The starting design was an antibody Fv that sat against a DUF3224 domain-containing protein from Sphaerobolus stellatus, mostly through its heavy-chain loops. Every structure and binding outcome here came from computation, not from experiment.

Target sequence: MSSTSIKGTISSDPFGSSPTARFIFVMNGKPNGTFVANNNVALTPFKSTSALFTYDEEAALGGTNAYSGTIGAGKFSVTLEDNSTLTADIVGGPADSQSISGSGNWQFALSPH

Starting design: VH: QVQLVQSGAEVKKPGSSVKVSCKASGGSISNIDLSWVRQAPGQGLEWMGWIARTFGRINYAQKFQGRVIITADESSNTAYMELNSLKSEDTAVYYCAKLKVYADLEIGRIVTLIPVIWGQGTMVTVSS VL: DIVLTQTPLSLPVSLGDQASISCRSSQSVVSSNGKTYVHWYLQKPGQSPKLLIYKVSNRASGVPDRFSGSGSGTDFTLKISRVEAEDLGVYFCSQADPNNVITFGAGTKLELK

Folding the sequences together gives this model.
């Protein structure tokens, strides 16, 4: 069993507005893709330049993906419904770790070929 | 849990058009990748096309290129397949299906596509 | 174009029999990542197709372990270890080619003797 990790950035959107329920994960380099997400509750703005998307085998990236996990105390960690994960050390966010949940959508600029 | 409910049966004359609807519940149509597949009576499955909003792409089967239009209306949460210039050979059950797309993110390519959740089907009969 | 040839077209069985259905591709269907992706569906009379096996050997949610898939190159097999009445219907194999064109085999009807 092997897993693949893709580096990227994560930021609440808009960043610097207080508070916001929306965040965006952007993959670095190849592939070029984003995960646009809405938490069920608004959170203190946060960001990371060292976020990591981790999945097993091929990525199942169509449609809406529910997620749940934790944010706070400088950490962000969510699991998507296909068991892939988004993790990061963050600047900002809640002072204490708390649970989060929500849903998001992948968008890619990929060639079918 | 996404569900797809299609419009009712239609009887059409040769040369006319049909527009089959596919209403989603349990998710937004703008976030659902969809494929259209038909099945002539007593025959197998024939892919017509897909729309993959995840990748910003539409792909039509060569056989239907120029005759089929796949669209979606976000306000009604409904997708449509329109087939023009109908012939008797177009008599079939038409299905919409949620498409699951798998990619290799290291090379940035789609590796397979799988119709996973199917609507109940819409019988379209083309007769004079 | 890739053609999927299923054999047999009709497979009469008794309940409790083992059943084996073949799907042969006209060309090797190996994606750019070196993997082969063939899927299997069951269509019961009057119903829409239901996914059974995806990516050669993975059972879809709720599919009993008496169903198994295998194969490589151009040759793929669906096996049912002990046929039950609910397994009767038409089985289709499917694949997506390098241009992401979806094709189906012509079907194999599993029916009682």
């Amino acid at each position: 069993m092997s897993s693949t990790s893709i580096k990227g950035t994560i930021s609440s959107d808009p960043f610097g507005s207080s508070p916001t329920a929306r965040f965006i994960f952007v993959m670095n380099g190849k592939p070029n893709g984003t995960f646009v997400a809405n938490n069920n509750v608004a959170l203190t703005p946060f960001k990371s330049t060292s976020a990591l998307f981790t999945y097993d085998e091929e990525a199942a990236l169509g449609g809406t993906n529910a997620y749940s996990g934790t944010i706070g105390a400088g950490k962000f960690s969510v699991t998507l419904e296909d068991n892939s994960t988004l993790t990061a050390d963050i600047v900002g966010g809640p002072a204490d770790s708390q649970s989060i949940s929500g849903s998001g959508n992948w968008q890619f600029a990929l060639s079918p070929h | 849990q996404v569900q797809l409910v299609q419009s009712g049966a239609e009887v059409k004359k040769p040369g006319s058009s049909v527009k089959v609807s596919c209403k989603a519940s349990g998710g937004s149509i703008s976030n659902i990748d969809l494929s259209w597949v038909r099945q002539a009576p007593g025959q197998g499955l024939e892919w017509m096309g897909w729309i993959a909003r995840t990748f910003g792409r539409i792909n039509y089967a060569q056989k239907f290129q120029g005759r089929v239009i796949i669209t979606a209306d976000e306000s009604s949460n409904t997708a449509y397949m329109e087939l023009n210039s109908l012939k008797s050979e177009d008599t079939a059950v038409y299905y919409c299906a949620k498409l699951k797309v798998y990619a290799d993110l290291e090379i940035g390519r789609i590796v397979t596509l799988i119709p996973v959740i199917w609507g109940q089907g819409t019988m379209v009969t083309v007769s004079s | 174009d890739i053609v999927l040839t299923q054999t047999p077209l009709s497979l009469p069985v008794s309940l409790g029999d083992q059943a084996s259905i073949s799907c042969r591709s006209s060309q090797s269907v190996v994606s750019s990542n070196g993997k082969t992706y063939v899927h299997w569906y069951l269509q019961k009379p009057g119903q829409s197709p239901k996914l059974l096996i995806y990516k050669v050997s993975n059972r879809a949610s709720g599919v009993p372990d008496r169903f198994s898939g295998s194969g490589s190159g151009t040759d793929f097999t669906l096996k049912i270890s002990r046929v039950e009445a609910e397994d009767l219907g038409v089985y289709f194999c499917s694949q997506a080619d390098p241009n992401n064109v979806i094709t189906f085999g012509a079907g194999t009807k599993l029916e009682l003797k």

Binder residues carry H: for the heavy chain or L: for the light chain, and target residues have no prefix. Numbering is sequential along each chain rather than by an antibody scheme.

CDR-H3 ran along the target loop around A59 and L61, pairing backbone to backbone, and set H:L105 among I6, P31, F53, Y55 and F108. CDR-H2 lay against F108 and L110, while L:Y37 and L:K55 met the acidic E58. Each step below was built on, and compared with, the best design up to that point, called the baseline.

## Step 1: H:T54N

H:T54, in CDR-H2, rested against G62 and W106 and shared a backbone hydrogen bond with F108. With asparagine there, the design ranked lower and was dropped. It had no reliable modelled pose, so the contacts could not explain the loss.

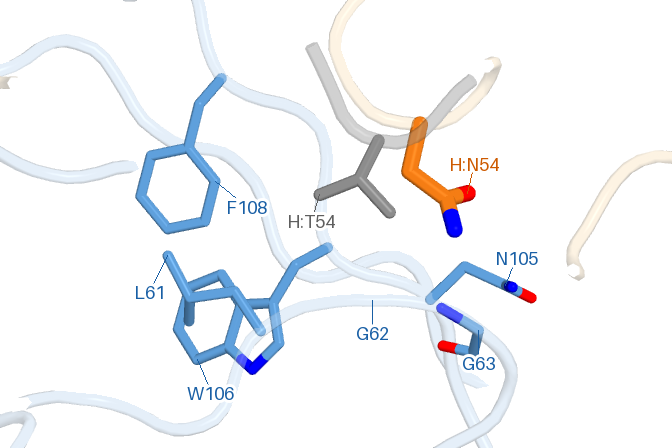
H:T54N near G62, W106 and F108, with the old side chain in gray, the new one in orange and the target's residues in blue. These views use one predicted model apiece and draw its polar contacts as dashes; some don't hold up in repeat predictions, and the text doesn't count them.

## Step 2: H:L105M and H:E106D

In CDR-H3, H:L105 sat in its largely hydrophobic pocket and H:E106 touched T4. The pair of mutations came out far behind in the prediction, and the binder could not be placed with confidence. A flexible methionine may have suited the pocket poorly, or the shorter aspartate may have lacked reach.

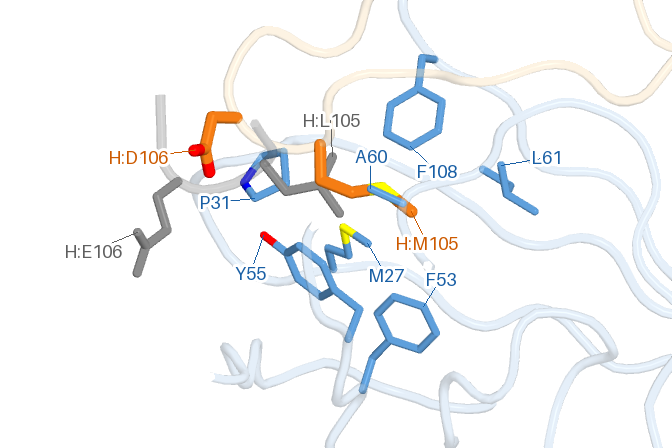
H:L105M and H:E106D, shown with P31, F53, Y55, L61 and F108.

## Step 3: H:D33L, H:Y102F and H:I107L

H:D33 in CDR-H1 only grazed G62. In CDR-H3, H:Y102 lay against E58 and A60, while H:I107 had no lasting contact. The predicted effect was negative, so the baseline stayed. The set removed a charge and a hydroxyl, but with no dependable pose, the cause remained open.

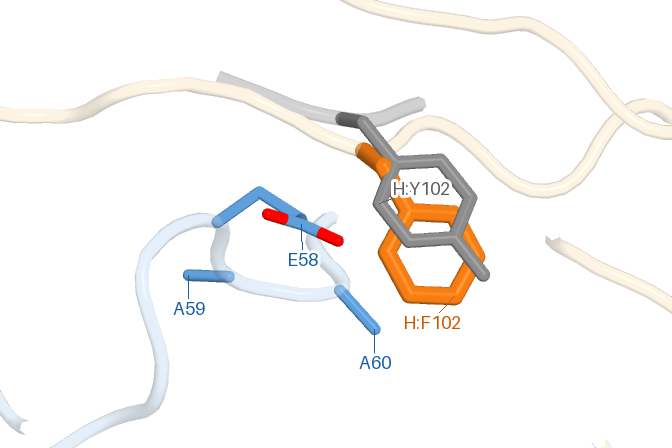
H:Y102F beside E58, A59 and A60.

## Step 4: H:T54F, H:Y102L and L:N100I

H:T54 contacted G62, W106 and F108, H:Y102 met E58 and A60, and L:N100 in CDR-L3 brushed P112. This variant ranked about level with the baseline and was not kept.

H:F54 spread across L61, G62, W106, Q107 and F108 but lacked the backbone bond, and H:L102 kept the tyrosine's partners. Nearby, H:F55 let go of F108 and H:R57 of L110, so the extra packing may have been cancelled by losses around it.

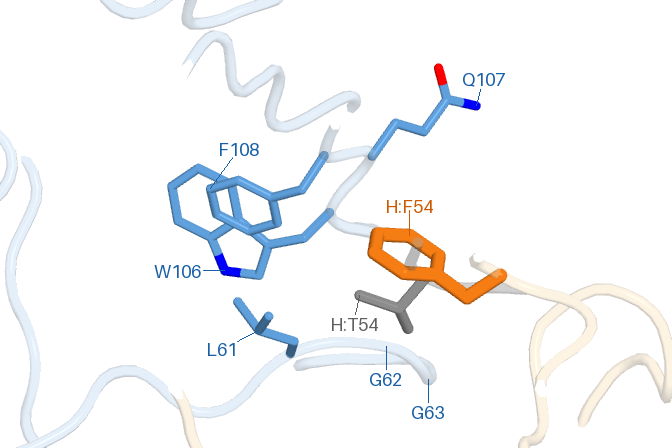
H:T54F among L61, G62, W106, Q107 and F108.

## Step 5: H:T54N, H:G108D and H:R109K

Besides H:T54 at G62, W106 and F108, this step changed two CDR-H3 residues. H:G108 skimmed P31, L110 and S111, and H:R109 hydrogen-bonded to the backbone of H113. The prediction was essentially unchanged, and the baseline stood.

H:N54 bonded to Q107, H:D108 to S111 and H:K109 to the backbone of P112. Since H:T54N alone had ranked lower, the other two mutations together appeared to compensate.

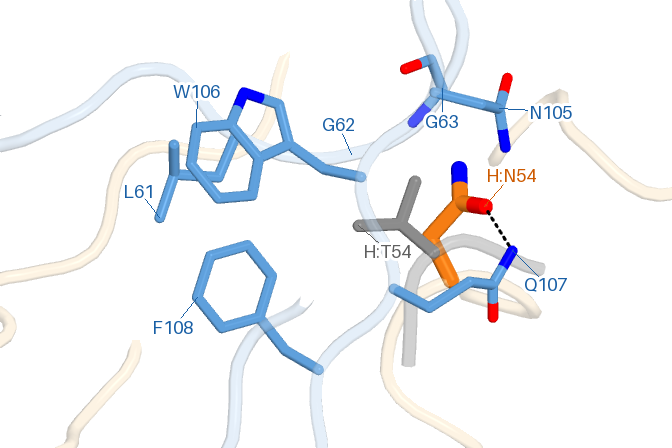
H:T54N with G62, W106, Q107 and F108.

## Step 6: H:D104K

H:D104, in CDR-H3, made no consistent contact with the target. Lysine in its place ranked far higher, and this design became the baseline.

H:K104 formed a salt bridge with E57. With E57 and E58 side by side, that target loop was acidic, so reversing the charge probably turned repulsion into attraction. The surroundings adjusted too: H:R53 gained a backbone bond to Q107, while H:A103 lost its bond to A59.

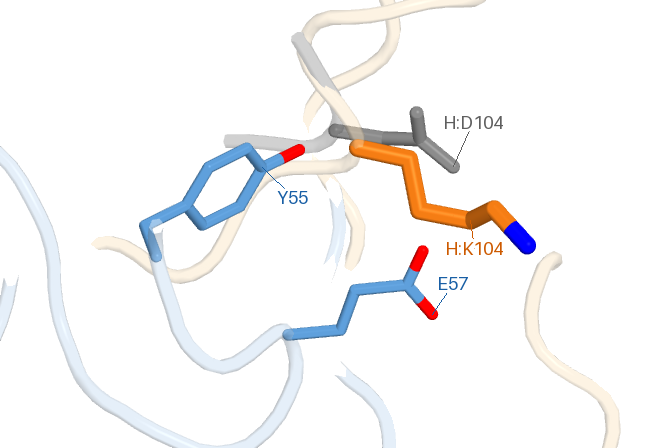
H:D104K next to Y55 and E57.

## Step 7: H:R53Q

H:R53, in CDR-H2, hydrogen-bonded to Q107 through its backbone. Switching to glutamine made little predicted difference, and the baseline was retained. H:Q53 made the same bond, which suggested that the side chain and its charge mattered little here.

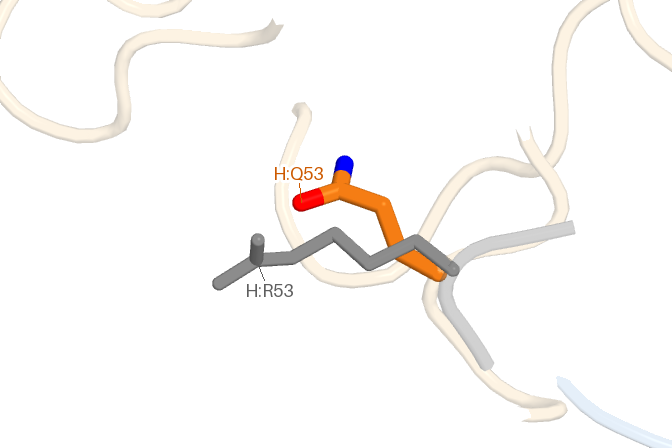
H:R53Q, with no target residue close enough to be drawn.

## Step 8: H:Y102E, L:K35S and L:K55Y

All three original residues met E58. H:Y102 lay along E58, A59 and A60, L:K35 in CDR-L1 formed a salt bridge with it, and L:K55 in CDR-L2 bonded to its backbone. The predicted effect was strongly negative.

No trustworthy pose emerged. Removing two lysines and adding a glutamate beside an acidic loop probably spoiled the charge match, though no single mutation could be blamed.

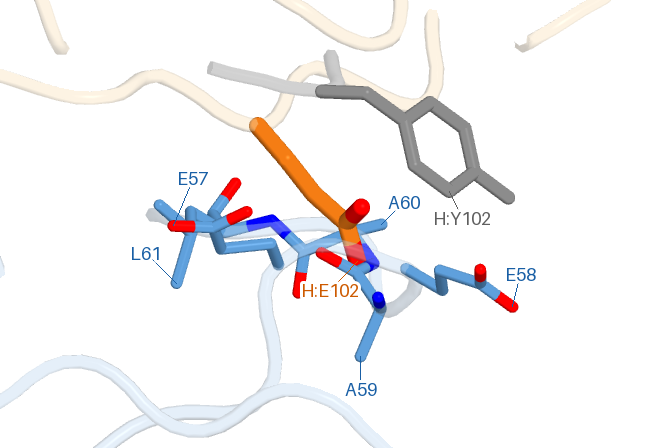
H:Y102E laid onto the earlier design's pose, near E57, E58, A59 and A60.

## Step 9: H:N31L, H:F55L and H:V101L

H:N31 in CDR-H1 hydrogen-bonded to N105, H:F55 in CDR-H2 covered L61, G62, F108 and L110, and H:V101 in CDR-H3 paired with the backbone of L61. The leucine variant came out behind in the prediction.

H:L101 preserved its backbone bond, and H:L31 traded the bond to N105 for a backbone one with G63. H:L55 reached only L110. The shrunken packing and the lost polar contact were both plausible causes.

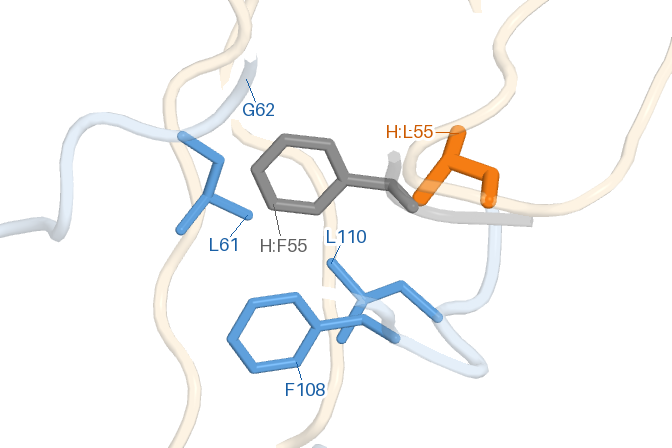
H:F55L with L61, G62, F108 and L110.

## Step 10: H:F55R

Here H:F55 changed alone, giving up the ring that lay on L61, G62, F108 and L110. The mutation was expected to hurt badly.

The arginine bonded to the backbone of A60 but made none of the old packing contacts. The pose shifted, and H:N31 came away from N105. A charged chain was apparently a poor substitute for an aromatic ring on this nonpolar patch.

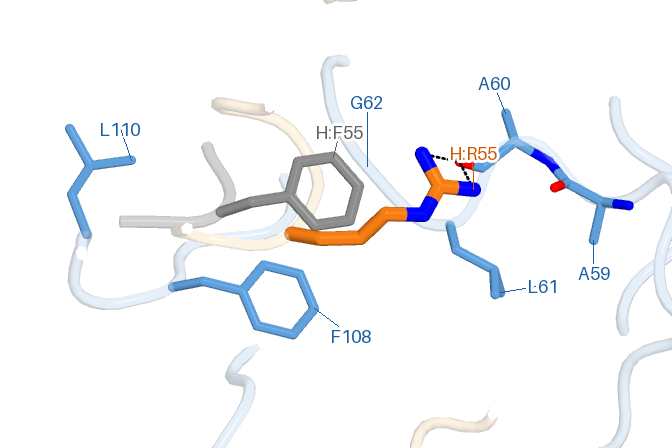
H:F55R, shown with A60, L61, G62, F108 and L110.

## Step 11: H:N31L and H:T54S

H:N31 touched and hydrogen-bonded to N105, while H:T54 held its backbone bond with F108. Together the mutations ranked lower and were set aside.

H:S54 kept that bond, touched G62 and added a bond to the backbone of G63. H:L31 still touched N105 but could not hydrogen-bond to it. That loss, shared with step 9, was a possible cause, although H:N31L was never tested alone.

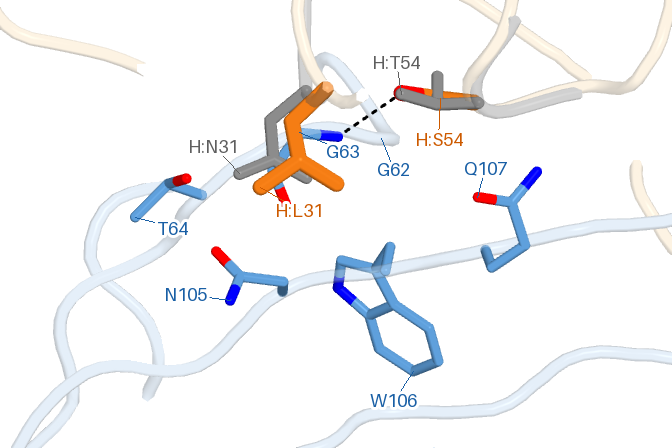
H:T54S and H:N31L near G62, G63 and N105.

## Step 12: H:F55I, H:L105S and H:E106Q

H:F55 covered its nonpolar patch, and H:L105 nestled against P31, Y55, L61 and F108. H:E106 touched T4 and bonded to Y55, close to the like charge of E57. This combination ranked far lower.

Its placement on the target was uncertain. Any relief from neutralizing the glutamate was probably outweighed by shrinking two hydrophobic side chains, one of them to a polar serine.

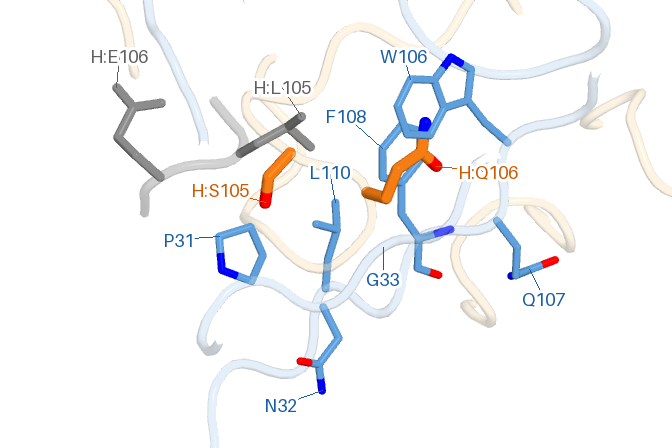
H:L105S and H:E106Q laid onto the earlier design's pose, with P31, W106, F108 and L110.

## Step 13: H:R53Q, H:T54S and H:G108E

H:R53 and H:T54 made backbone bonds to Q107 and F108 respectively, and H:G108 scarcely reached L110. The trio came out ahead in the prediction, and all three joined H:D104K in the baseline.

Both backbone bonds survived, and H:S54 again engaged G62 and G63. H:E108 lay against K30, P31, L110 and S111, hydrogen-bonding to the side chain and backbone of S111. Elsewhere, L:K35 gained a salt bridge with E57. The glutamate's reach into space that glycine left empty was an appealing explanation, but no variant separated its contribution from the serine's.

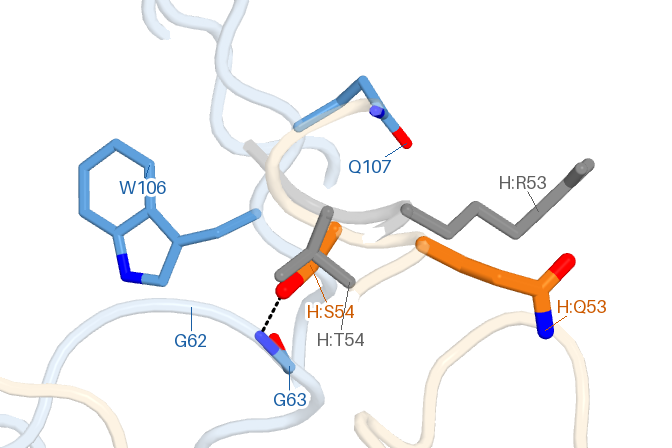
H:T54S and H:R53Q beside G62, G63, W106 and Q107.

## Step 14: H:L105E and H:I107N

H:L105 was now surrounded by I6, Y55, L61 and F108, while H:I107 still had no regular partner. These mutations were expected to hurt severely, and the model offered no convincing pose. The cost of burying a charge in a hydrophobic pocket was the likeliest reason, though H:I107N may also have disturbed the loop.

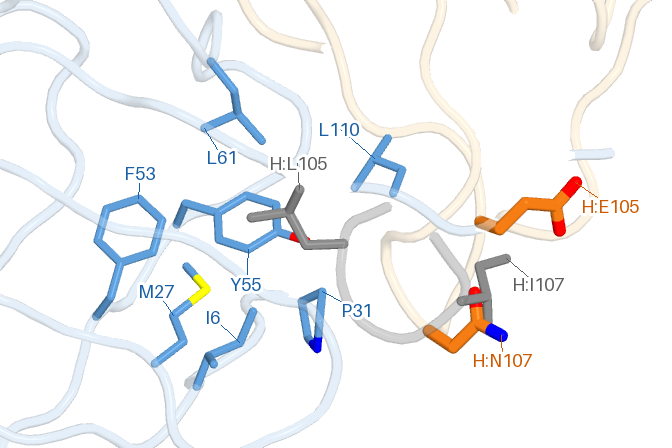
H:L105E and H:I107N laid onto the earlier design's pose, near I6, F53, Y55 and L61.

## Step 15: H:I114V and L:V29I

Neither H:I114 in CDR-H3 nor L:V29 in CDR-L1 was in sustained contact with the target. The predicted effect was positive, and both mutations were carried forward.

The new side chains also stayed out of the interface. H:L105 picked up F53 and H:Y102 lost E58, perhaps through a small change in loop position, but the contacts did not really explain the gain.

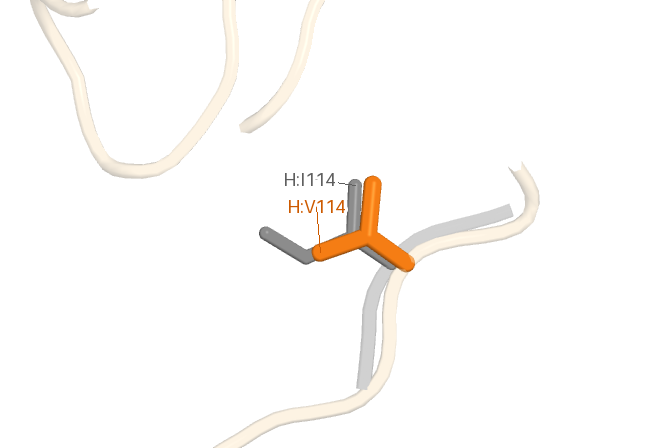
H:I114V, with no target residue near enough to appear.

## Step 16: H:L105I

H:L105 pressed against F53, Y55, L61 and F108, with a backbone bond to Y55. Its isomer isoleucine came out far behind in the prediction.

H:I105 kept all those contacts and added I6, M27 and P31, so lost contacts were not the explanation. Isoleucine branches closer to the backbone, which may have strained the loop or crowded the pocket. Touching more residues did not mean a better predicted fit.

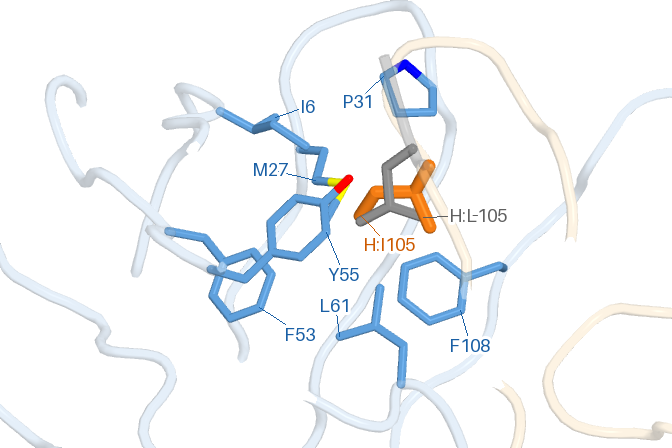
H:L105I among I6, M27, P31, F53, Y55, L61 and F108.

## Step 17: H:S54N and L:P98G

H:S54 touched G62 and bonded to the backbones of G63 and F108, while L:P98 in CDR-L3 just brushed H113. The variant ranked far lower and was discarded.

H:N54 kept the F108 bond but switched from G63 to the backbone of L61, and H:V101 lost its own bond to L61. Asparagine may have disrupted that pairing, and replacing proline with glycine may have loosened CDR-L3.

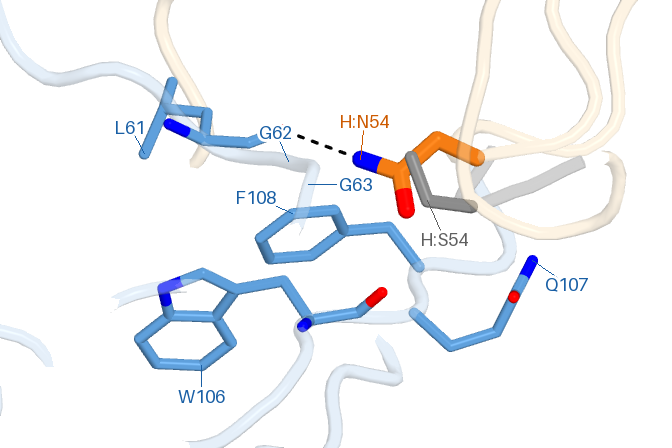
H:S54N near L61, G62, G63 and F108.

## The final design

The best design was the one from step 15, which ranked far higher than the start and had a confidently predicted interface. It carried H:R53Q, H:T54S, H:D104K, H:G108E, H:I114V and L:V29I.

Final sequence: VH: QVQLVQSGAEVKKPGSSVKVSCKASGGSISNIDLSWVRQAPGQGLEWMGWIAQSFGRINYAQKFQGRVIITADESSNTAYMELNSLKSEDTAVYYCAKLKVYAKLEIERIVTLVPVIWGQGTMVTVSS VL: DIVLTQTPLSLPVSLGDQASISCRSSQSIVSSNGKTYVHWYLQKPGQSPKLLIYKVSNRASGVPDRFSGSGSGTDFTLKISRVEAEDLGVYFCSQADPNNVITFGAGTKLELK

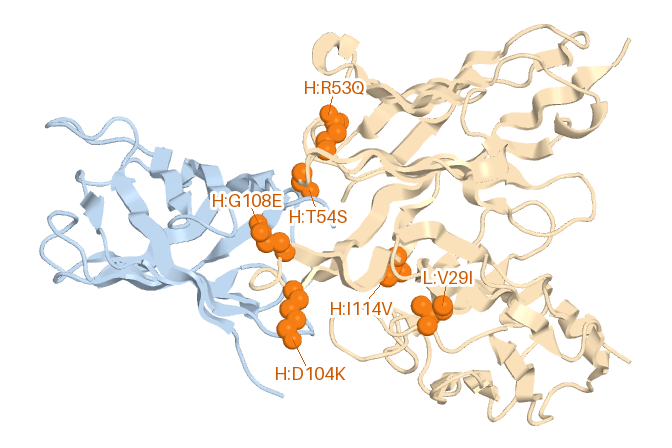
The whole final complex, with the target in pale blue, the binder in pale orange and the side chains that differ from the start as orange spheres.

## What this target wants from a binder

The predictions favored two hydrophobic anchors: H:L105 in the pocket of F53, Y55, L61 and F108, and the aromatic H:F55 across L61, G62, F108 and L110. Every variant that replaced either ranked lower, even one that only swapped leucine for isoleucine.

Near E57 and E58, they favored positive charge. H:D104K gave the one large gain, although its salt bridge was not among the final contacts, where L:K35 and L:K55 paired with the glutamates. The overall charge match may therefore have mattered more than any one pairing.

Around these sites, the preferred design used polar side chains: H:N31 at N105, a small H:S54 beside G62 and G63, H:E106 at T4 and Y55, and H:E108 at S111. Support for these was weaker, coming mostly from combined mutations. Backbone bonds from H:S54 to F108 and from H:V101 to L61 completed the fit.

The predictions argued against polar, charged or reshaped anchors, against asparagine in place of H:S54, and against making the binder more negative where it faced the acidic loop.